The surface covered by this nanobody spans helices, strands and connecting loops of SSU ribosomal protein S30P, or sigma 54 modulation protein, from Gammaproteobacteria. On it, acidic and basic side chains sit alongside tyrosine rings and aliphatic groups.

Target sequence: MIIDITSKSIDITPTIRERIENRFAKLEKPQIPLIKPQVIITREKQDYKVEAKIGVPNGQLFASEQHEDLYAAINGLGHKLERQLRRHHTKPITERVDSSLDVNQSASSNL

Starting nanobody: QVQLQESGGGLVQPGGSLRLSCAASGFTFSDYSMRWYRQAPGEEREFVAFILRDGSDTNYADSVKGRFTISRDNGKNTLYLQMNSLKPEDTAVYFCVAIDDNGDKSWGQGTQVTVSS

Co-folded model of the target and the binder:
Amino acid sequence: MIIDITSKSIDITPTIRERIENRFAKLEKPQIPLIKPQVIITREKQDYKVEAKIGVPNGQLFASEQHEDLYAAINGLGHKLERQLRRHHTKPITERVDSSLDVNQSASSNL
Amino acid sequence: QVQLQESGGGLVQPGGSLRLSCAASGFTFSDYSMRWYRQAPGEEREFVAFILRDGSDTNYADSVKGRFTISRDNGKNTLYLQMNSLKPEDTAVYFCVAIDDNGDKSWGQGTQVTVSS
């Protein structure tokens, strides 16, 4: 997966890039392509803030996480994105497409 | 199990230098970001320095910036703190800390640094 990873605050090392790429690989689903994923890392005093923007069919995901350790922030960011993707996947078809396909609308809990 | 053992503390005169070491075992050291904390008698633990798991970024408390240098050798599973220009207010027990991907901290037992004439 190609992810646009940027920071004005720290160098994006191969180790950092690999960790983000591996975490985001867990988000991939066959039915939901991830479009132009972007990650911004900012060091704010003694914390790291990580922000992500990801295109999906008929929408966009955005999440932010902050932690004193960068890798804990990346892990937390991934969990937030997973929850958003799960909700996006379970949205009723009538909200995404005209719904000749919506026989039984998903009420949408975590799936 | 995460095991951390600090060493290199002792008595030093003001203006002197010490190098602390923290030997790590029982885990993959290169998977952990590391910190030094310190605690003076009757005071709360205080952040001193931080280093990412690959050594690519470091951070310091304002009170030690320019005098202390954190480093790590992932090949030797060891964290270091080089302390220069020591002052009496640097007197404390110094703790080595490892941070996992959940942000959970594992602490060493500490090493005493005393700066006195």

Every structure and verdict on binding here comes from computation, and none from experiment. Residues are numbered sequentially along each chain, without an antibody numbering scheme. Each mutant is made from the running best, initially the starting nanobody, and compared with it.

What happens when the binder takes D57L in CDR2 together with N102D in CDR3?

Prediction: The pair is predicted to be strongly deleterious. Binder D57 originally forms a salt bridge with target R43, hydrogen-bonds to target Y48 and rests against target I10, while binder N102 hydrogen-bonds to target N75. The mutant cannot be placed reliably on the target. Leucine cannot supply the polar bonds of aspartate, a plausible cost, but the two replacements are not separated here.

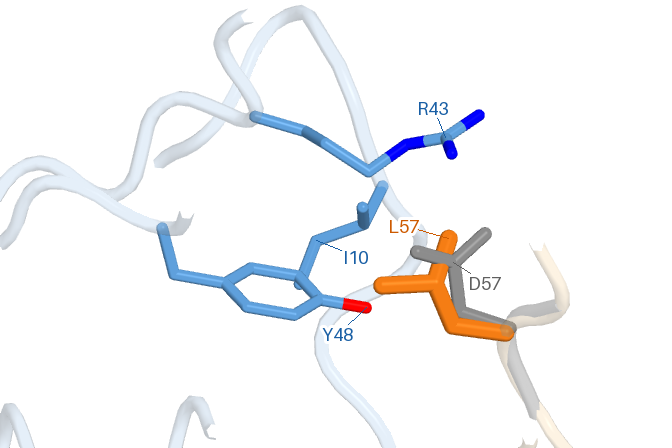
D57L is overlaid on the earlier pose near target I10, R43 and Y48, with the old side chain gray, the new one orange and target residues blue. In every panel, a dashed line is a polar contact in that particular model; the discussion ignores those that don't recur across predictions.

How does the binder fare with D101V in CDR3?

Prediction: This replacement is predicted to be deleterious. Valine keeps the backbone hydrogen bond to target N75 but gives up the salt bridge to target R19. Losing that charge pairing, with nothing gained in return, probably accounts for the decline.

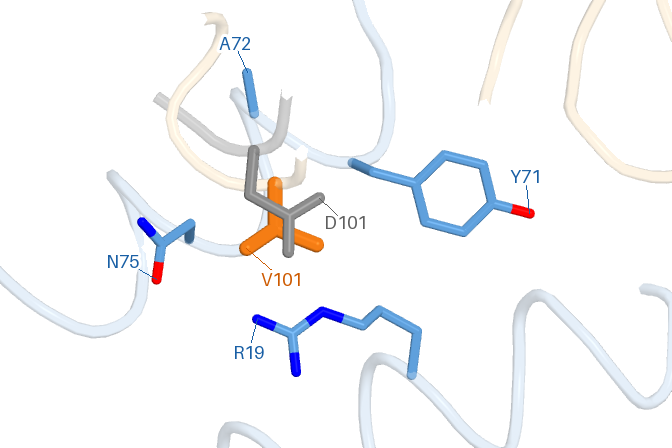
D101V is shown with target R19, Y71, A72 and N75.

What about shortening two binder side chains, with N59S in CDR2 and I99V in CDR3?

Prediction: A strongly deleterious effect is predicted. Binder N59 hydrogen-bonds to target R43 and the backbone of target K45, and binder I99 lies against target D69. No dependable bound arrangement emerges for the mutant. The shorter side chains may fill the interface less well, though neither can be blamed individually.

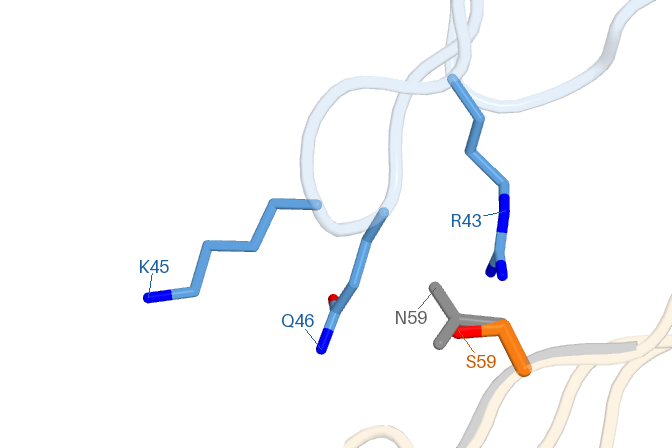
N59S is overlaid on the earlier pose beside target R43, K45 and Q46.

What follows from R35K, which exchanges one positive side chain for another in the binder's CDR1?

Prediction: R35K is predicted to be beneficial, and it enters the running best. Lysine retains both the packing and the salt bridge with target E68. The arginine's hydrogen bond to the E68 backbone disappears, as does the one between binder N59 and target R43. Lysine appears sufficient for this acidic spot, but the contacts do not explain the gain.

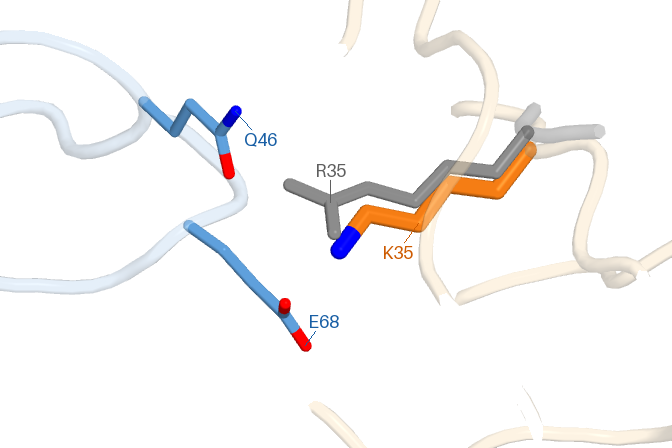
R35K is shown with target Q46 and E68.

With K35 in place, what does the binder replacement N59P do?

Prediction: Proline is predicted to be beneficial and is carried forward. In the R35K design, binder N59 touches target Q46 and hydrogen-bonds to the backbone of target K45. Proline instead leans on target R43, while the backbone of binder T58 loses its hydrogen bond to that arginine. A compact ring that restricts the backbone may be worth more here than those polar bonds.

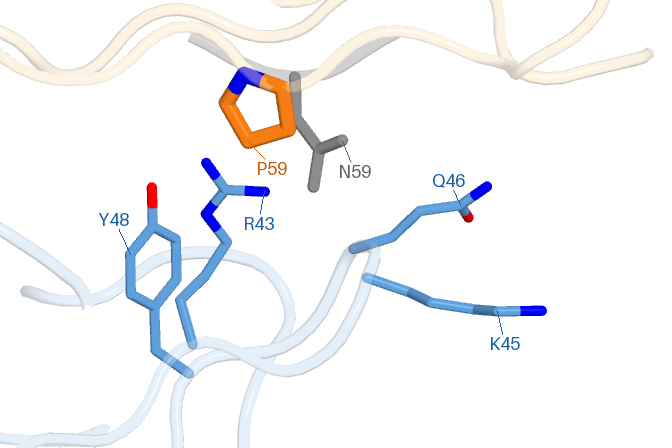
N59P is shown with target R43, K45, Q46 and Y48.

What is the effect of removing a CDR2 side chain from the binder with R53G?

Prediction: This mutant is predicted to be strongly deleterious. Binder R53 packs against target Y71, although its positive charge lies near that of target R19. With glycine, the binder's placement becomes uncertain. In this background, lost packing or a looser loop may outweigh any relief from repulsion.

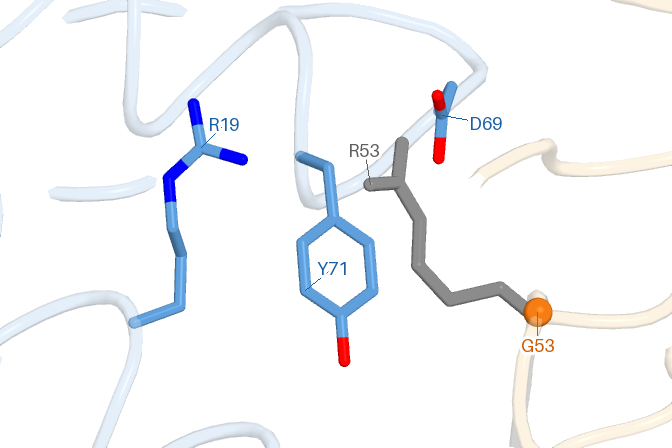
R53G is overlaid on the earlier pose near target R19, D69 and Y71.

How does an added negative charge in the binder's CDR3, through N102E, play out?

Prediction: The replacement is predicted to be neutral, so the running best stays as it is. Glutamate hydrogen-bonds to target N75, as asparagine does. Either side chain can accept a bond from that amide, which may be why little changes.

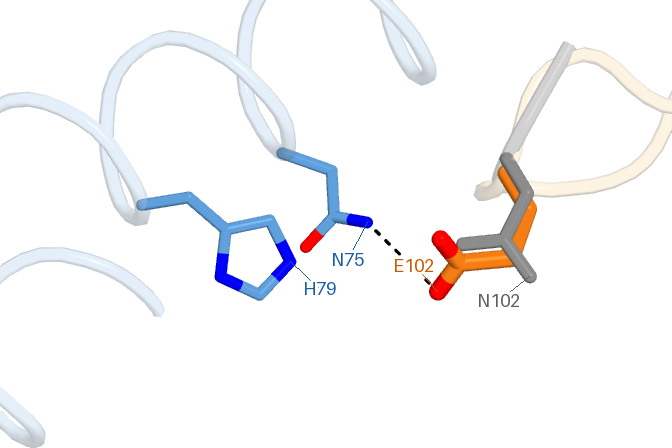
N102E is shown with target N75 and H79.

What if R53G comes with G55A in the same binder loop?

Prediction: Together they are predicted to be strongly deleterious. Binder G55 has no lasting contact with the target, and binder R53 again loses the side chain that meets target Y71. The complex is as poorly defined as with R53G alone, so alanine offers no evident compensation.

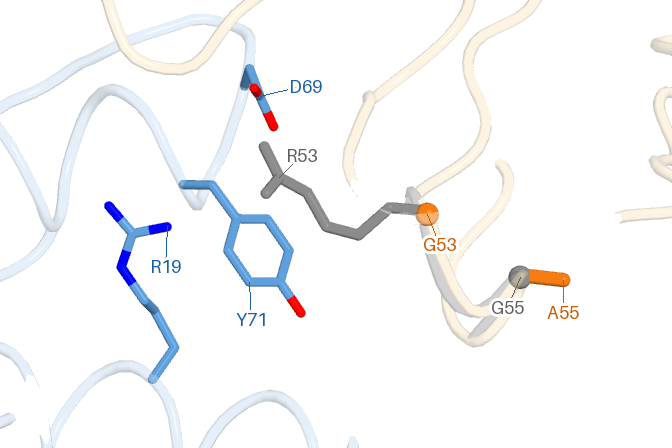
R53G and G55A are overlaid on the earlier pose near target R19, D69 and Y71.

And what does G55A do by itself?

Prediction: Alone, it is predicted to be neutral and is not kept. Neither glycine nor alanine at this binder position engages the target consistently, and the loop seems to have room for a methyl group. This points to R53G as the source of the previous decline.

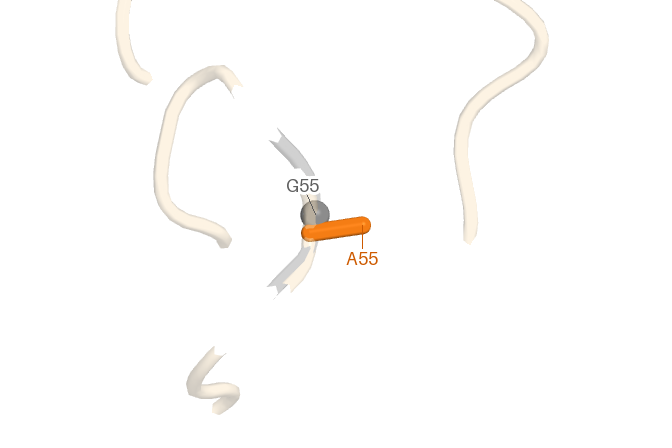
G55A is shown with no target residue close enough to be drawn.

How do the adjacent binder replacements L52A and R53N fare?

Prediction: The combination is predicted to be strongly deleterious. Binder L52 nestles among target Y48, L70 and Y71, and binder R53 also touches Y71. The mutant finds no convincing position on the target. Shrinking both side chains probably uncovers this hydrophobic patch, though the share of each is unknown.

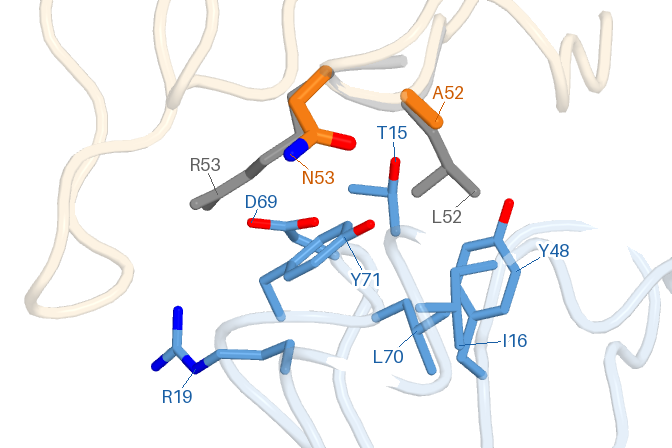
L52A and R53N are overlaid on the earlier pose with target T15, I16, R19, Y48, D69, L70 and Y71.

What does an aromatic ring do at that binder position, in L52F?

Prediction: L52F is also predicted to be strongly deleterious. Leucine's contacts with target Y48, L70 and Y71 give way to an unresolved binding arrangement. Since phenylalanine is hydrophobic too, shape seems to matter: a broad, rigid ring may not fit where a branched chain does.

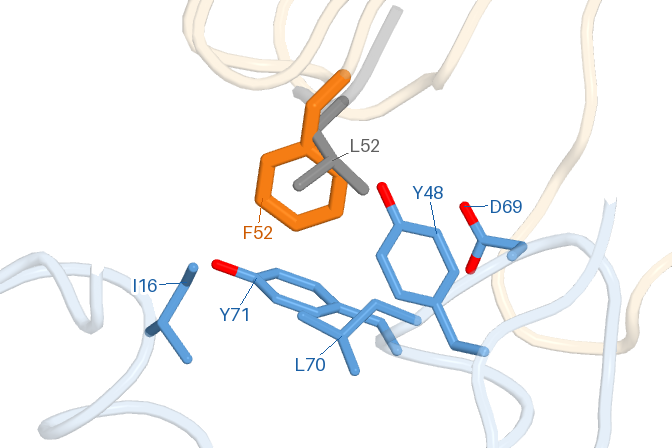
L52F is shown with target I16, Y48, D69, L70 and Y71.

What comes of D54S, a little further along the binder's CDR2?

Prediction: Serine is predicted to be strongly deleterious. Binder D54 hydrogen-bonds to target T13 and sits against target T15, whereas the mutant has no trustworthy placement. Aspartate often suits the start of a helix, as here, and the shorter, uncharged serine may be unable to stand in for it.

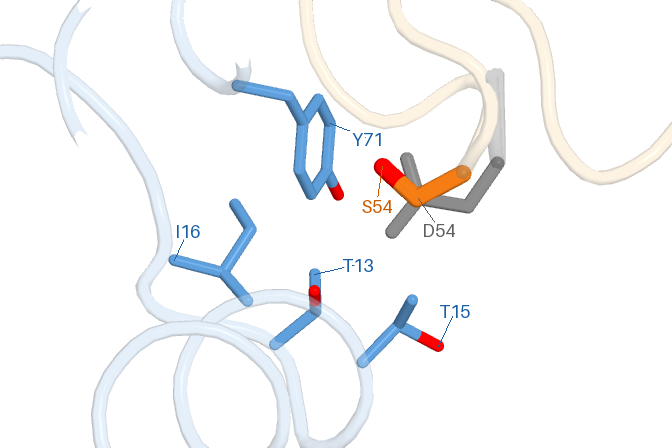
D54S is shown with target T13, T15, I16 and Y71.

How does the binder respond when F50Y adds a hydroxyl group in CDR2?

Prediction: The effect is predicted to be deleterious. Tyrosine preserves phenylalanine's packing with target Y48 and D69 and adds hydrogen bonds to D69 and the backbone of target L70. Meanwhile, binder L52 loses touch with target Y48. The new bonds may not repay the cost of burying a polar group.

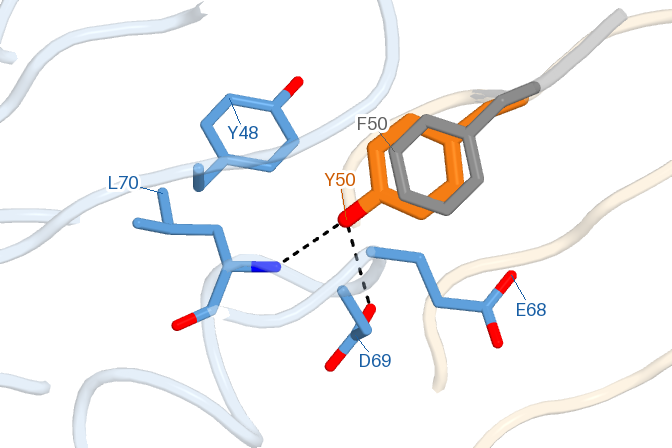
F50Y is shown with target Y48, E68, D69 and L70.

What happens when the binder's new proline becomes phenylalanine, in P59F?

Prediction: This replacement is predicted to be strongly deleterious. Proline touches target R43, while phenylalanine reaches target Q46 and Y48 as well. The wider contact does not explain the decline, which might reflect crowding or the loss of proline's backbone restraint.

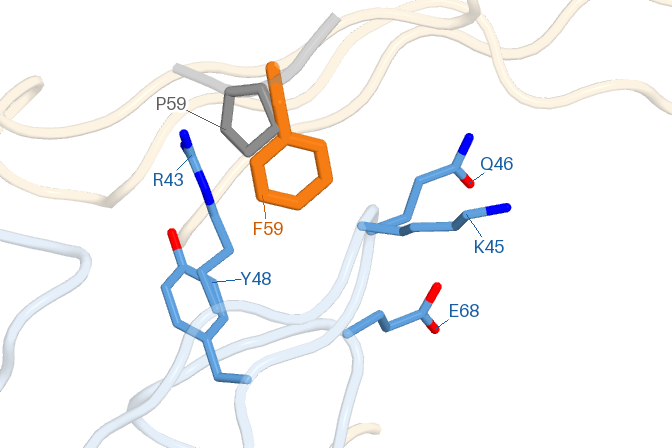
P59F is shown with target R43, K45, Q46, Y48 and E68.

What if the binder takes R53G and N102E together?

Prediction: The pair is predicted to be beneficial, and both join K35 and P59 in the running best. Binder G53 hydrogen-bonds through its backbone to target Y71, and the like charge beside target R19 is gone. R19 gains a hydrogen bond to the backbone of binder D31 and loses its salt bridge to binder D101. Binder E102 keeps the bond to target N75, while binder L52 parts from target Y48.

Separately, R53G is predicted to be strongly deleterious and N102E neutral, so the gain belongs to the combination. Less repulsion may contribute, but the contacts do not reveal why glycine needs the glutamate.

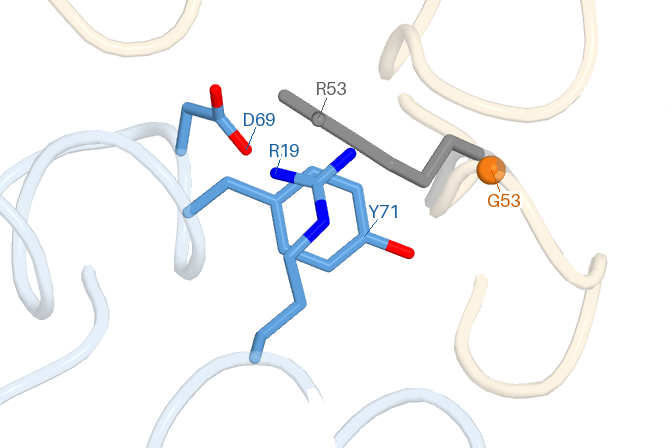
R53G is shown with target R19, D69 and Y71.

In this background, how does the binder replacement D57S fare?

Prediction: It is predicted to be strongly deleterious. Binder D57 lies against target R43 and Y48, making a salt bridge with the first and a hydrogen bond with the second. With serine, the binder cannot be positioned with any certainty. Like the earlier mutant containing D57L, this suggests that the site needs a carboxylate.

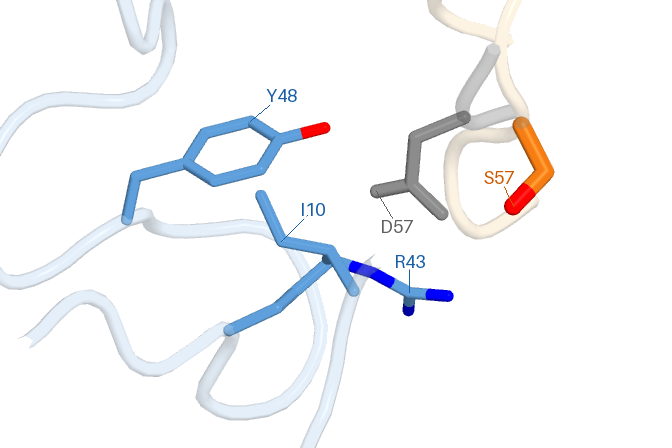
D57S is overlaid on the earlier pose near target I10, R43 and Y48.

What results from F50L, which trades a binder ring for a branched chain?

Prediction: Leucine is predicted to be neutral and is not adopted. Where phenylalanine presses against target Y48 and D69, leucine only grazes them and target E68. Binder L52 regains target Y48 but leaves target Y71, which binder S33 now touches. This redistribution may offset the lighter packing.

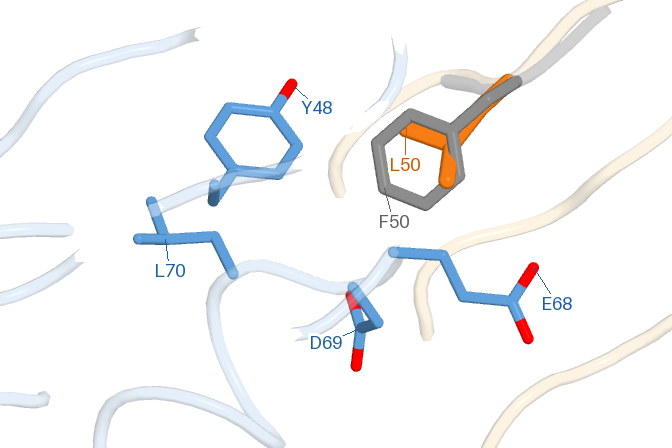
F50L is shown with target Y48, E68, D69 and L70.

The best design overall carries R35K, R53G, N59P and N102E. It is predicted to be a large improvement on the start, and its interface is modelled with confidence.

Final nanobody: QVQLQESGGGLVQPGGSLRLSCAASGFTFSDYSMKWYRQAPGEEREFVAFILGDGSDTPYADSVKGRFTISRDNGKNTLYLQMNSLKPEDTAVYFCVAIDDEGDKSWGQGTQVTVSS

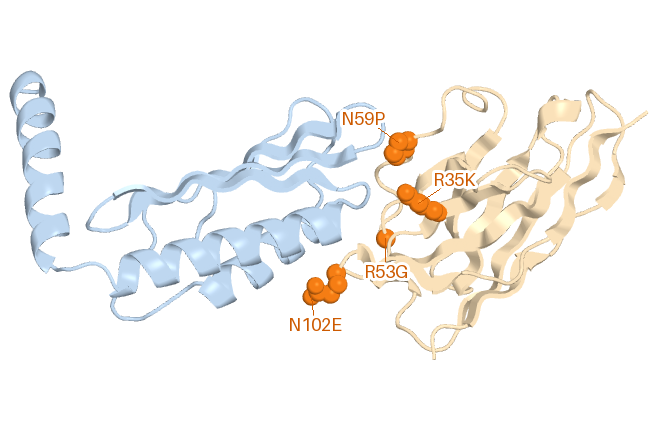
The whole final complex has the target in pale blue and the binder in pale orange, with orange spheres marking the side chains that differ from the start.

Against this target, the predictions favor a CDR2 with leucine at 52 against target L70 and Y71, aspartate at 54 by target T13 and T15, and aspartate at 57 facing target R43 and Y48. They also favor phenylalanine or leucine at binder position 50, proline at 59 against target R43, and lysine at 35 opposite target E68, which also pairs with binder K105. In CDR3, binder D101 and E102 hold target N75, and glycine at binder position 53 is favored only alongside E102.

The predictions argue against serine at binder position 54 or 57, phenylalanine at 52 or 59, tyrosine at 50 and valine at 101. On this surface they reward matched charges and well-fitted side chains more consistently than extra contacts.